Scientist: The target is an ImmA/IrrE family metallo-endopeptidase from Vibrio, possibly just one domain of it.

Target sequence: MLHSVDKKITFAEISEIKSAQDILEKVYGDLDSIELPIDIDFIINSISGVSLSEKLDLENLNTAGFVQVKRDDQNIVNDVCIWANPTECETRKRFTKAHEIGHLVHDIFPSLDDSSANESFIDRLDRREGSSSFIEQRANRFAAQLLMPANLVRKEVSKLVSLYKEREEKISLDQAIETLATSFNTSKDAMKFRLMNLNLIK

Starting minibinder: SEEVEFDFDNFSEDDIWAMIEFLVDRYVKENPEEAAQMSDDEFWLLAFEILGSMSEEELEQLLQKGMEKMQ

A model of the two together, with the target as the first chain:
Amino acid sequence: MLHSVDKKITFAEISEIKSAQDILEKVYGDLDSIELPIDIDFIINSISGVSLSEKLDLENLNTAGFVQVKRDDQNIVNDVCIWANPTECETRKRFTKAHEIGHLVHDIFPSLDDSSANESFIDRLDRREGSSSFIEQRANRFAAQLLMPANLVRKEVSKLVSLYKEREEKISLDQAIETLATSFNTSKDAMKFRLMNLNLIK
Amino acid sequence: SEEVEFDFDNFSEDDIWAMIEFLVDRYVKENPEEAAQMSDDEFWLLAFEILGSMSEEELEQLLQKGMEKMQ
């Protein structure tokens, strides 16, 4: 327990986490000065009791990622491991990792604190099934908010607009999306969606 | 610049997420085999395409359904 005090998010603080913004505040302090792209591996490594694995897993080649709760012989939680499929491209792995943190926050950490809870958590989603889509969409929302925080997206859009105005140039929508996606290290489709989600493009 | 055919000015970030969650949930239930092969980006692209084809009235109806699922 004492060694978890060195983490940005300690065991005592886990119950306080409710949102992607809470994580960013705990890890970085100042939401407006975070360097882009968001270092998702650093965030995961900042959470007490959580580990990250990208080890090739032949039984999960078609799975983007999952969370696994590991227990000792006395059924006490020993570790919570996020796995991200190493065969995926970087932007996809980053989204998967953020998605799995969403499951930690909304589904796993709450159940670990409730000794009377007997709910099983689906710690991996196979989209072929579709039966748990609300939980998965909540995790997708969390991932978007963690990797593309609204304040930083708005700041970068303002910087981009100001730069092109100073150059007396116009920027196409596709060029803006590509530039922003590069800055946040996300796919162009994810950034386009996020910009629409924030009402920054029509 | 390219034109975007839809207008979300009257919808918050949360409203748009509610609409997406309903669309994806419906798609997965109606197309389980295709959904099993889709990535998150592919779901977002699909949701984006569907939302862009909807009228304001359709978007408002979709929002109501999505909020019922989230609430």

Colleague: All structures and binding changes here are computed predictions, not measurements.

Scientist: How does Trp17→Glu, in the binder's first helix, alter predicted recognition of the target?

Colleague: Recognition worsens, and the variant has no reliable pose. Trp17 lies against the target's Arg141, Ala144, Phe193 and Asn197, and hydrogen-bonds to that asparagine. A smaller, charged glutamate probably cannot cover such a broad surface. The starting design remains the running best.

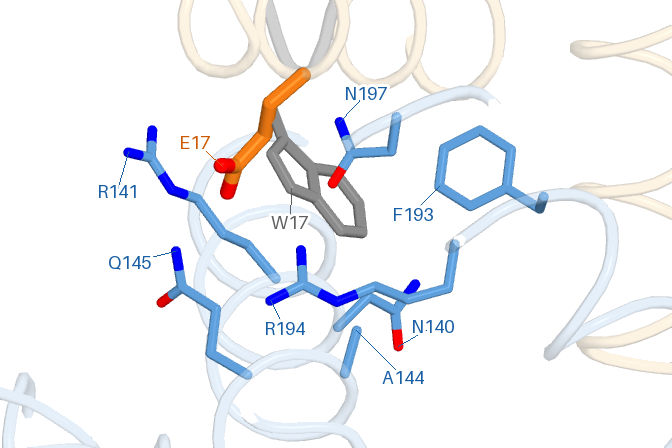
Trp17→Glu is overlaid on the earlier pose near the target's Arg141, Phe193 and Asn197, with the old side chain gray, the new one orange and target residues blue. Here and below, any dashes link polar atoms that lie close in one sampled model; the discussion ignores those that don't recur across predictions.

Scientist: What is the impact of Val28→Met/Asp41→Glu/Leu45→Phe on predicted binding strength?

Colleague: It increases greatly, making this the running best. In the binder's third helix, Leu45 touches only the target's Asp189, whereas phenylalanine also reaches Lys192, Phe193 and Met196. Nearby, Glu41 trades the aspartate's hydrogen bond to the target's Ser187 for contact with Asp189. In the first helix, Met28 grazes the target's Ser131 and Ser133, where valine has no steady contact. The added aromatic packing is a plausible explanation, but the three replacements share the credit.

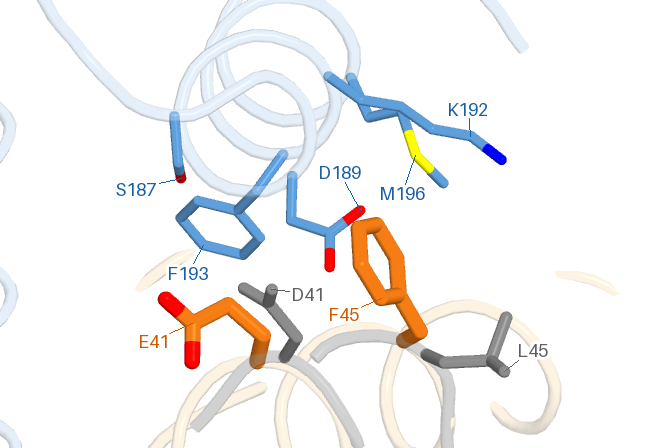
Leu45→Phe and Asp41→Glu are shown near the target's Asp189, Lys192, Phe193 and Met196, with the old binder overlaid on the new pose.

Scientist: Does Glu21→Ile, in the first helix, weaken or strengthen predicted binding?

Colleague: It strengthens it greatly and becomes the running best. Glu21 rests on the target's Phe134 and forms a salt bridge with Arg141. Isoleucine gives up that bridge and packs against Phe134 and Gln137. A nonpolar side chain seems to suit the neighbouring ring better, and it avoids the cost of stripping water from a charge.

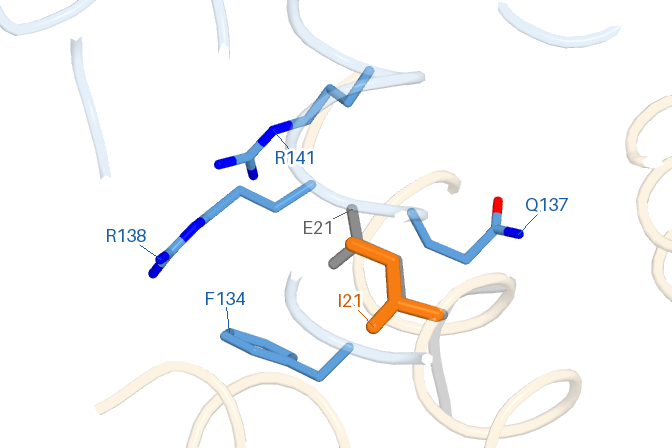
Glu21→Ile is shown beside the target's Phe134, Gln137 and Arg141.

Scientist: How does Ile16→Val/Ile20→Leu/Lys29→Arg, all in that helix, alter modelled recognition?

Colleague: It worsens sharply, so none is kept. Ile16 brushes the target's Met196 and Asn197, while valine brushes only Asn197. Leu20 sits on the target's Phe193 just as isoleucine does, and neither residue at binder position 29 makes steady contact. These small differences do not explain so large a drop, and no single replacement can be blamed.

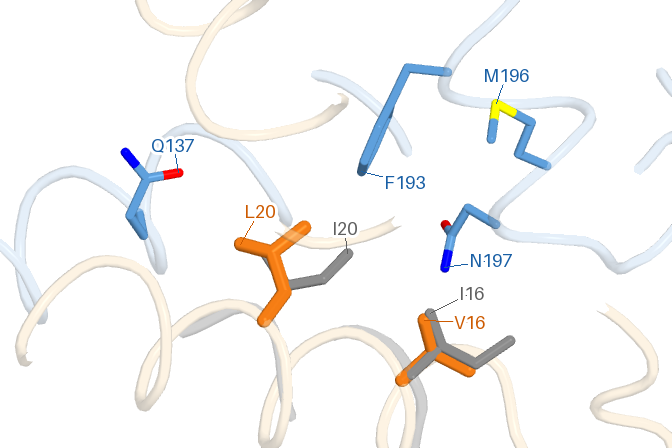
Ile20→Leu and Ile16→Val are shown with the target's Phe193, Met196 and Asn197.

Scientist: What does Ile16→Asp alone do to the expected binding strength?

Colleague: It decreases greatly, leaving no dependable pose, and the running best stands. Although Ile16 only skims the target's Met196 and Asn197, its nonpolar bulk may support the binder's own fold or shelter the edge of the interface. Aspartate would do neither and is also a poor helix former.

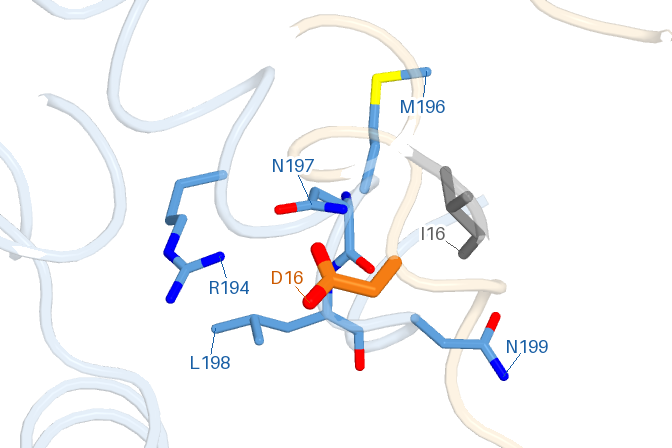
Ile16→Asp is overlaid on the earlier pose near the target's Met196 and Asn197.

Scientist: Does Asp40→Ile, in the third helix, weaken or strengthen binding in the predictions?

Colleague: It weakens it, so Asp40 stays. The aspartate hydrogen-bonds to the target's Asn140, while isoleucine can only pack against Asn140 and Phe95. Elsewhere some packing shifts, and the binder's Glu13 and Asp14 lose hydrogen bonds to the target's Asn197 and Gln145 respectively. The added nonpolar contact apparently does not repay the lost polar ones.

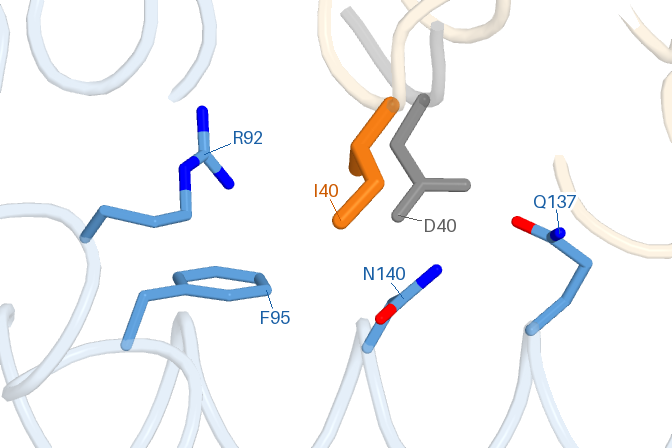
Asp40→Ile is shown next to the target's Phe95 and Asn140.

Scientist: How does Phe48→Leu, further along that helix, alter predicted recognition?

Colleague: Recognition is essentially unchanged, and the running best keeps Phe48. The ring contacts the target's Phe193, Met196 and Asn197, and leucine retains the first two. That suggests covering this hydrophobic pair matters more here than being aromatic.

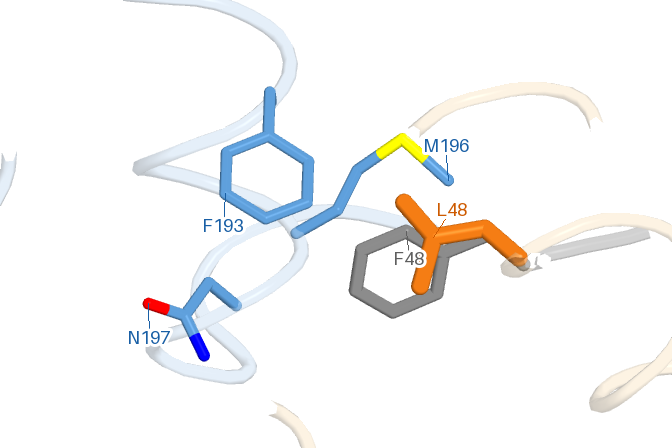
Phe48→Leu is shown against the target's Phe193, Met196 and Asn197.

Scientist: What is the impact of Asp9→Ile/Asp40→Gln/Glu41→Asp on computed binding strength?

Colleague: It falls steeply, and all three are dropped. In the binder's opening loop, Ile9 replaces a hydrogen bond to the target's Asn199 with a faint touch. Gln40 contacts the target's Asn140 without the aspartate's hydrogen bond. Asp41 still meets the target's Asp189, but now the two negative charges lie close together. The binder's Trp44 also loses a hydrogen bond to the target's Gln137. Lost bonds and repulsion could both contribute.

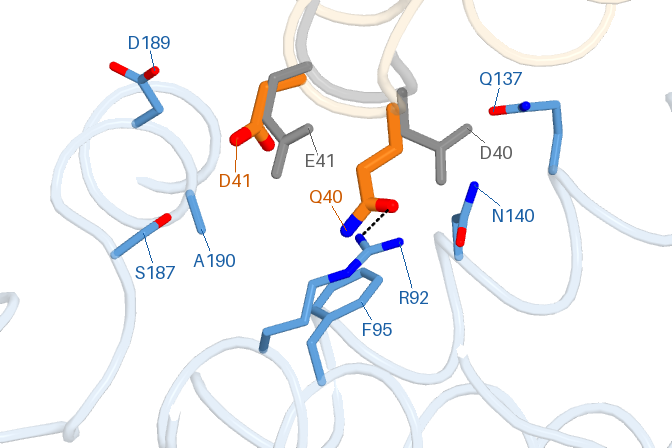
Asp40→Gln and Glu41→Asp are shown near the target's Gln137, Asn140 and Asp189.

Scientist: Does Trp44→Gln, in the third helix, weaken or strengthen modelled binding?

Colleague: It weakens it greatly, so Trp44 stays. Tryptophan spans the target's Phe95, Asn140 and Phe193 while hydrogen-bonding to Gln137. Glutamine preserves that bond and the Phe193 contact but loses the other two, and several first-helix contacts disappear as well. The breadth of the ring system looks more important than the hydrogen bond alone.

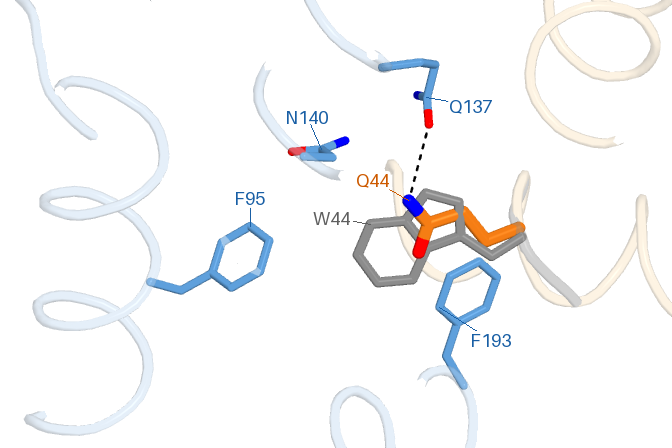
Trp44→Gln is shown among the target's Phe95, Gln137, Asn140 and Phe193.

Scientist: And how does Trp44→Arg alter predicted recognition?

Colleague: It worsens greatly too, and the running best is unchanged. Arginine likewise bonds to the target's Gln137 and touches Phe193 but misses Phe95 and Asn140. The binder's Glu41 also ends up near the like charge of the target's Asp189. Length and hydrogen bonding seem no substitute for a wide aromatic surface between two phenylalanines.

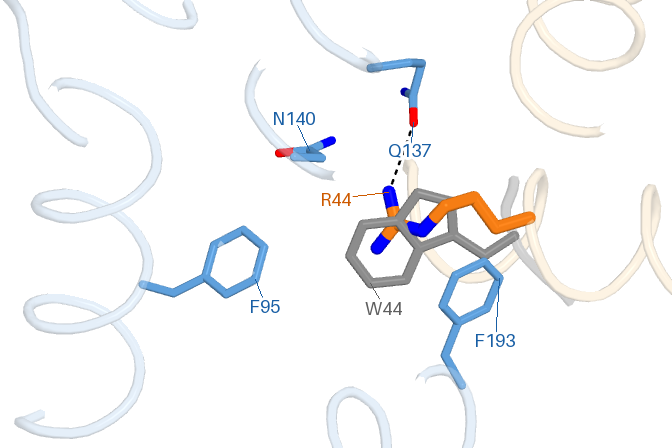
Trp44→Arg is shown with the target's Phe95, Gln137, Asn140 and Phe193.

Scientist: What is the impact of Asp14→Pro/Glu41→Lys/Phe48→Asp on expected binding strength?

Colleague: It decreases greatly, with no trustworthy pose, so none carries forward. In the running best, Asp14 hydrogen-bonds to the target's Gln145, Glu41 rests on Asp189, and Phe48 covers Phe193 and Met196. Proline cannot make that bond and may disturb the first helix, while Asp48 would put a charge against a hydrophobic patch. Lys41 might in principle complement the target's Asp189, but its own effect is hidden in this combination.

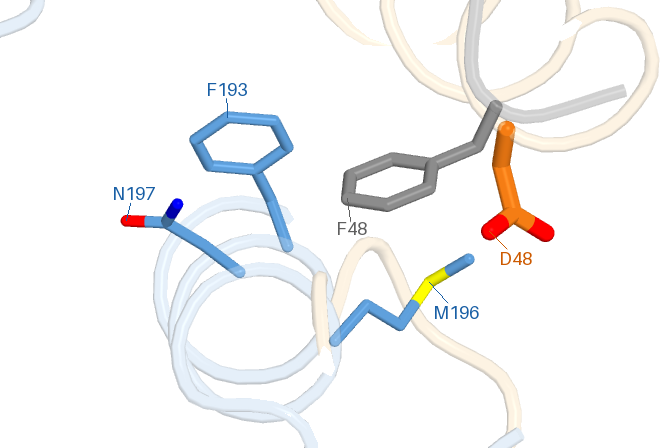
Phe48→Asp is overlaid on the earlier pose beside the target's Phe193, Met196 and Asn197.

Scientist: Does Met28→Tyr, in the first helix, weaken or strengthen predicted binding?

Colleague: Neither; it is about steady, and Met28 stays. Both side chains lean on the target's Ser133. That small polar residue presumably offers little extra surface for a ring to use.

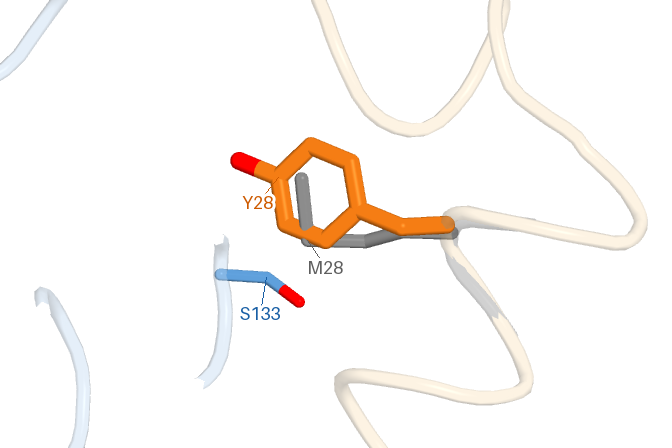
Met28→Tyr is shown next to the target's Ser133.

Scientist: How does Phe8→Arg/Phe43→Trp/Phe48→Leu alter computed recognition?

Colleague: It worsens sharply, and the variant is set aside. In the opening loop, Phe8 grazes the target's Asn199, whereas arginine hydrogen-bonds to it and to the backbone of Met196. In the third helix, Trp43 loses the phenylalanine's light touch on the target's Gln137, and Leu48 again loses Asn197. Because Phe48→Leu alone makes little difference, suspicion falls on the other two or the combination. They may upset the binder's internal packing, despite the new hydrogen bonds.

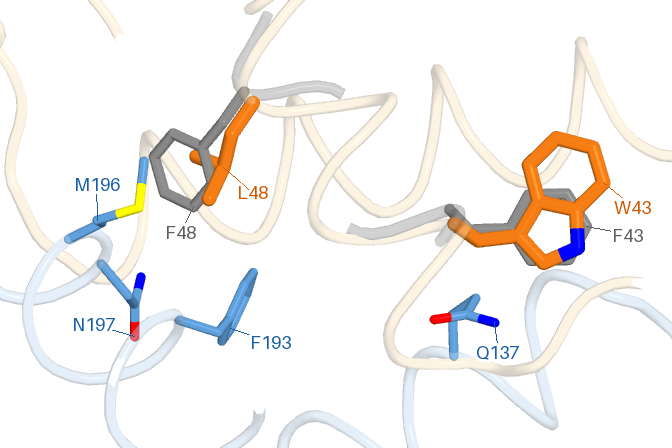
Phe48→Leu and Phe43→Trp are shown with the target's Gln137, Phe193, Met196 and Asn197.

Scientist: What is the impact of Phe6→Tyr/Asp9→Ser/Val24→Ile on predicted binding strength?

Colleague: It increases, and this becomes the running best. In the opening loop, Tyr6 loses a faint contact with the target's Lys202, and Ser9 merely brushes Asn199 instead of hydrogen-bonding to it. In the first helix, Ile24 packs on the target's Gln137 as valine does, perhaps more snugly with its extra carbon. The binder's Met70 also gains contact with the target's Arg138. The contacts do not single out a cause, though the loop's bond to Asn199 appears dispensable.

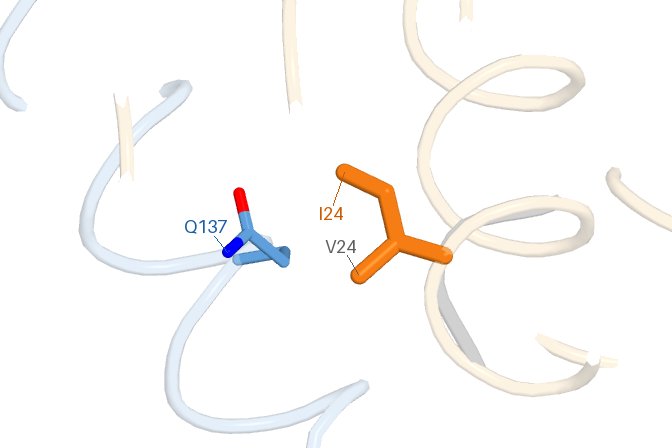
Val24→Ile is shown against the target's Gln137.

Scientist: Does Ile16→Asp/Phe22→Tyr/Met70→Glu weaken or strengthen modelled binding?

Colleague: It weakens it greatly, and no pose is reliable, so the running best stands. Beforehand, Ile16 and Phe22 in the first helix lightly touch the target's Asn197 and Phe134 respectively, and Met70 in the fourth rests on Arg138. Glutamate could conceivably pair with that arginine, but Ile16→Asp already causes a large predicted loss alone, so the other two cannot be judged.

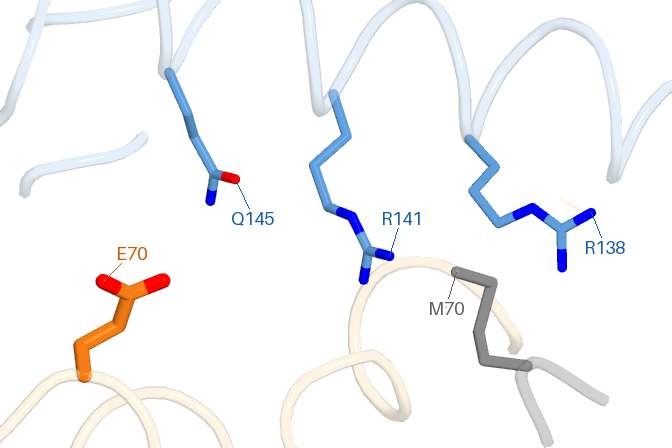
Met70→Glu is overlaid on the earlier pose near the target's Arg138 and Arg141.

Scientist: How does Asp40→Ile alter predicted recognition in the current running best?

Colleague: Recognition worsens again, so Asp40 is retained. It now hydrogen-bonds to both Gln137 and Asn140 on the target, and isoleucine exchanges those bonds for packing on Phe95 and Asn140. The binder's Glu13 and Asp14 lose the same bonds as before. Seeing this in two closely related designs supports a need for a hydrogen-bond acceptor here.

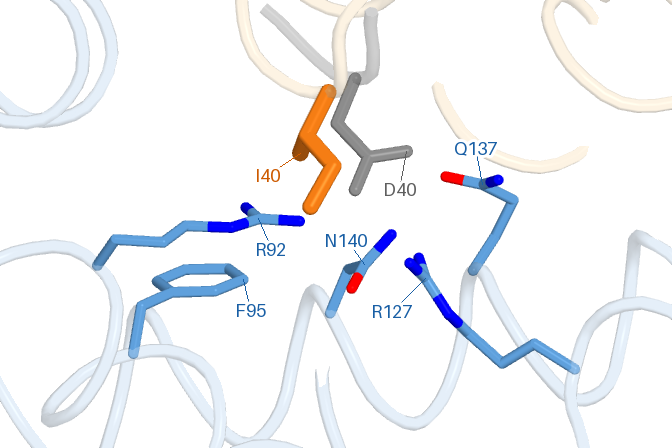
Asp40→Ile is shown with the target's Phe95, Gln137 and Asn140.

Scientist: What is the impact of Ile16→Asp/Glu56→Leu/Met70→Glu on expected binding strength?

Colleague: It decreases greatly, again without a credible pose, and none is kept. In the running best, Glu56 in the fourth helix has no steady target contact, while Ile16 skims the target's Asn197 and Met70 packs on Arg138. Every variant containing Asp16 loses its pose, making that the likeliest cause and leaving the other replacements unresolved.

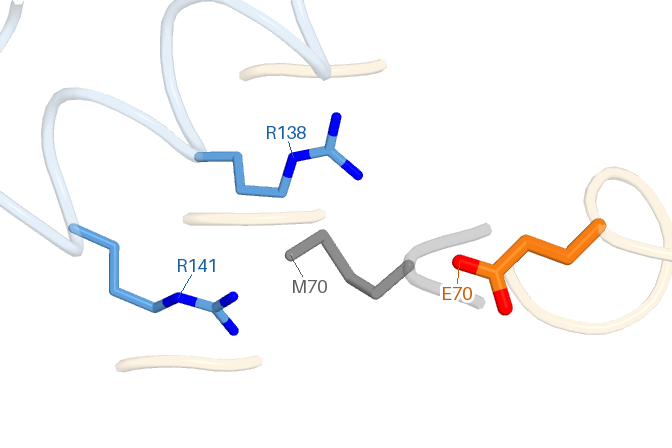
Met70→Glu is overlaid on the earlier pose beside the target's Arg138 and Arg141.

Scientist: Which design comes out best overall?

Colleague: The one carrying Phe6→Tyr/Asp9→Ser/Glu21→Ile/Val24→Ile/Val28→Met/Asp41→Glu/Leu45→Phe. It is predicted to bind far better than the start, with a confidently modelled interface.

Final sequence: SEEVEYDFSNFSEDDIWAMIIFLIDRYMKENPEEAAQMSDEEFWFLAFEILGSMSEEELEQLLQKGMEKMQ

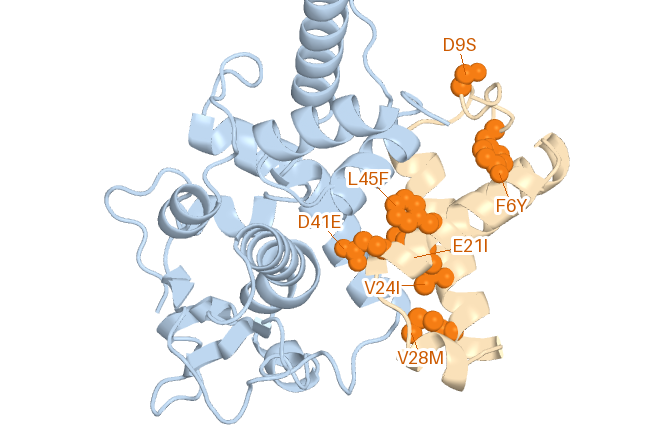
The whole final complex is shown with the target pale blue, the binder pale orange and side chains that differ from the start as orange spheres.

Scientist: So what does this target want from a binder?

Colleague: The predictions favor a hydrophobic face, formed by the binder's first and third helices, around the target's Phe193. Trp17 and Trp44 supply broad rings that also hydrogen-bond, supported by Ile20, Phe45 and Phe48. Leucine serves about as well at position 48, and the case for Phe45 rests on a combined variant. Against the target's Phe134 and Gln137, they favor nonpolar Ile21 over a salt-bridging glutamate, with Ile24 alongside. Binder position 28 accepts methionine or tyrosine.

Around that face, they favor specific polar partners, most clearly Asp40 for the target's Gln137 and Asn140. The best design also keeps Glu13 paired with the target's Arg194, and Asp14 with Gln145.

They disfavor the polar or charged substitutes tried for either tryptophan, isoleucine at binder position 40, and aspartate in place of Ile16, lightly though that residue touches the target. More tentatively, they argue against crowding the target's Asp189 with negative charge or disturbing the binder's own packing to gain a hydrogen bond.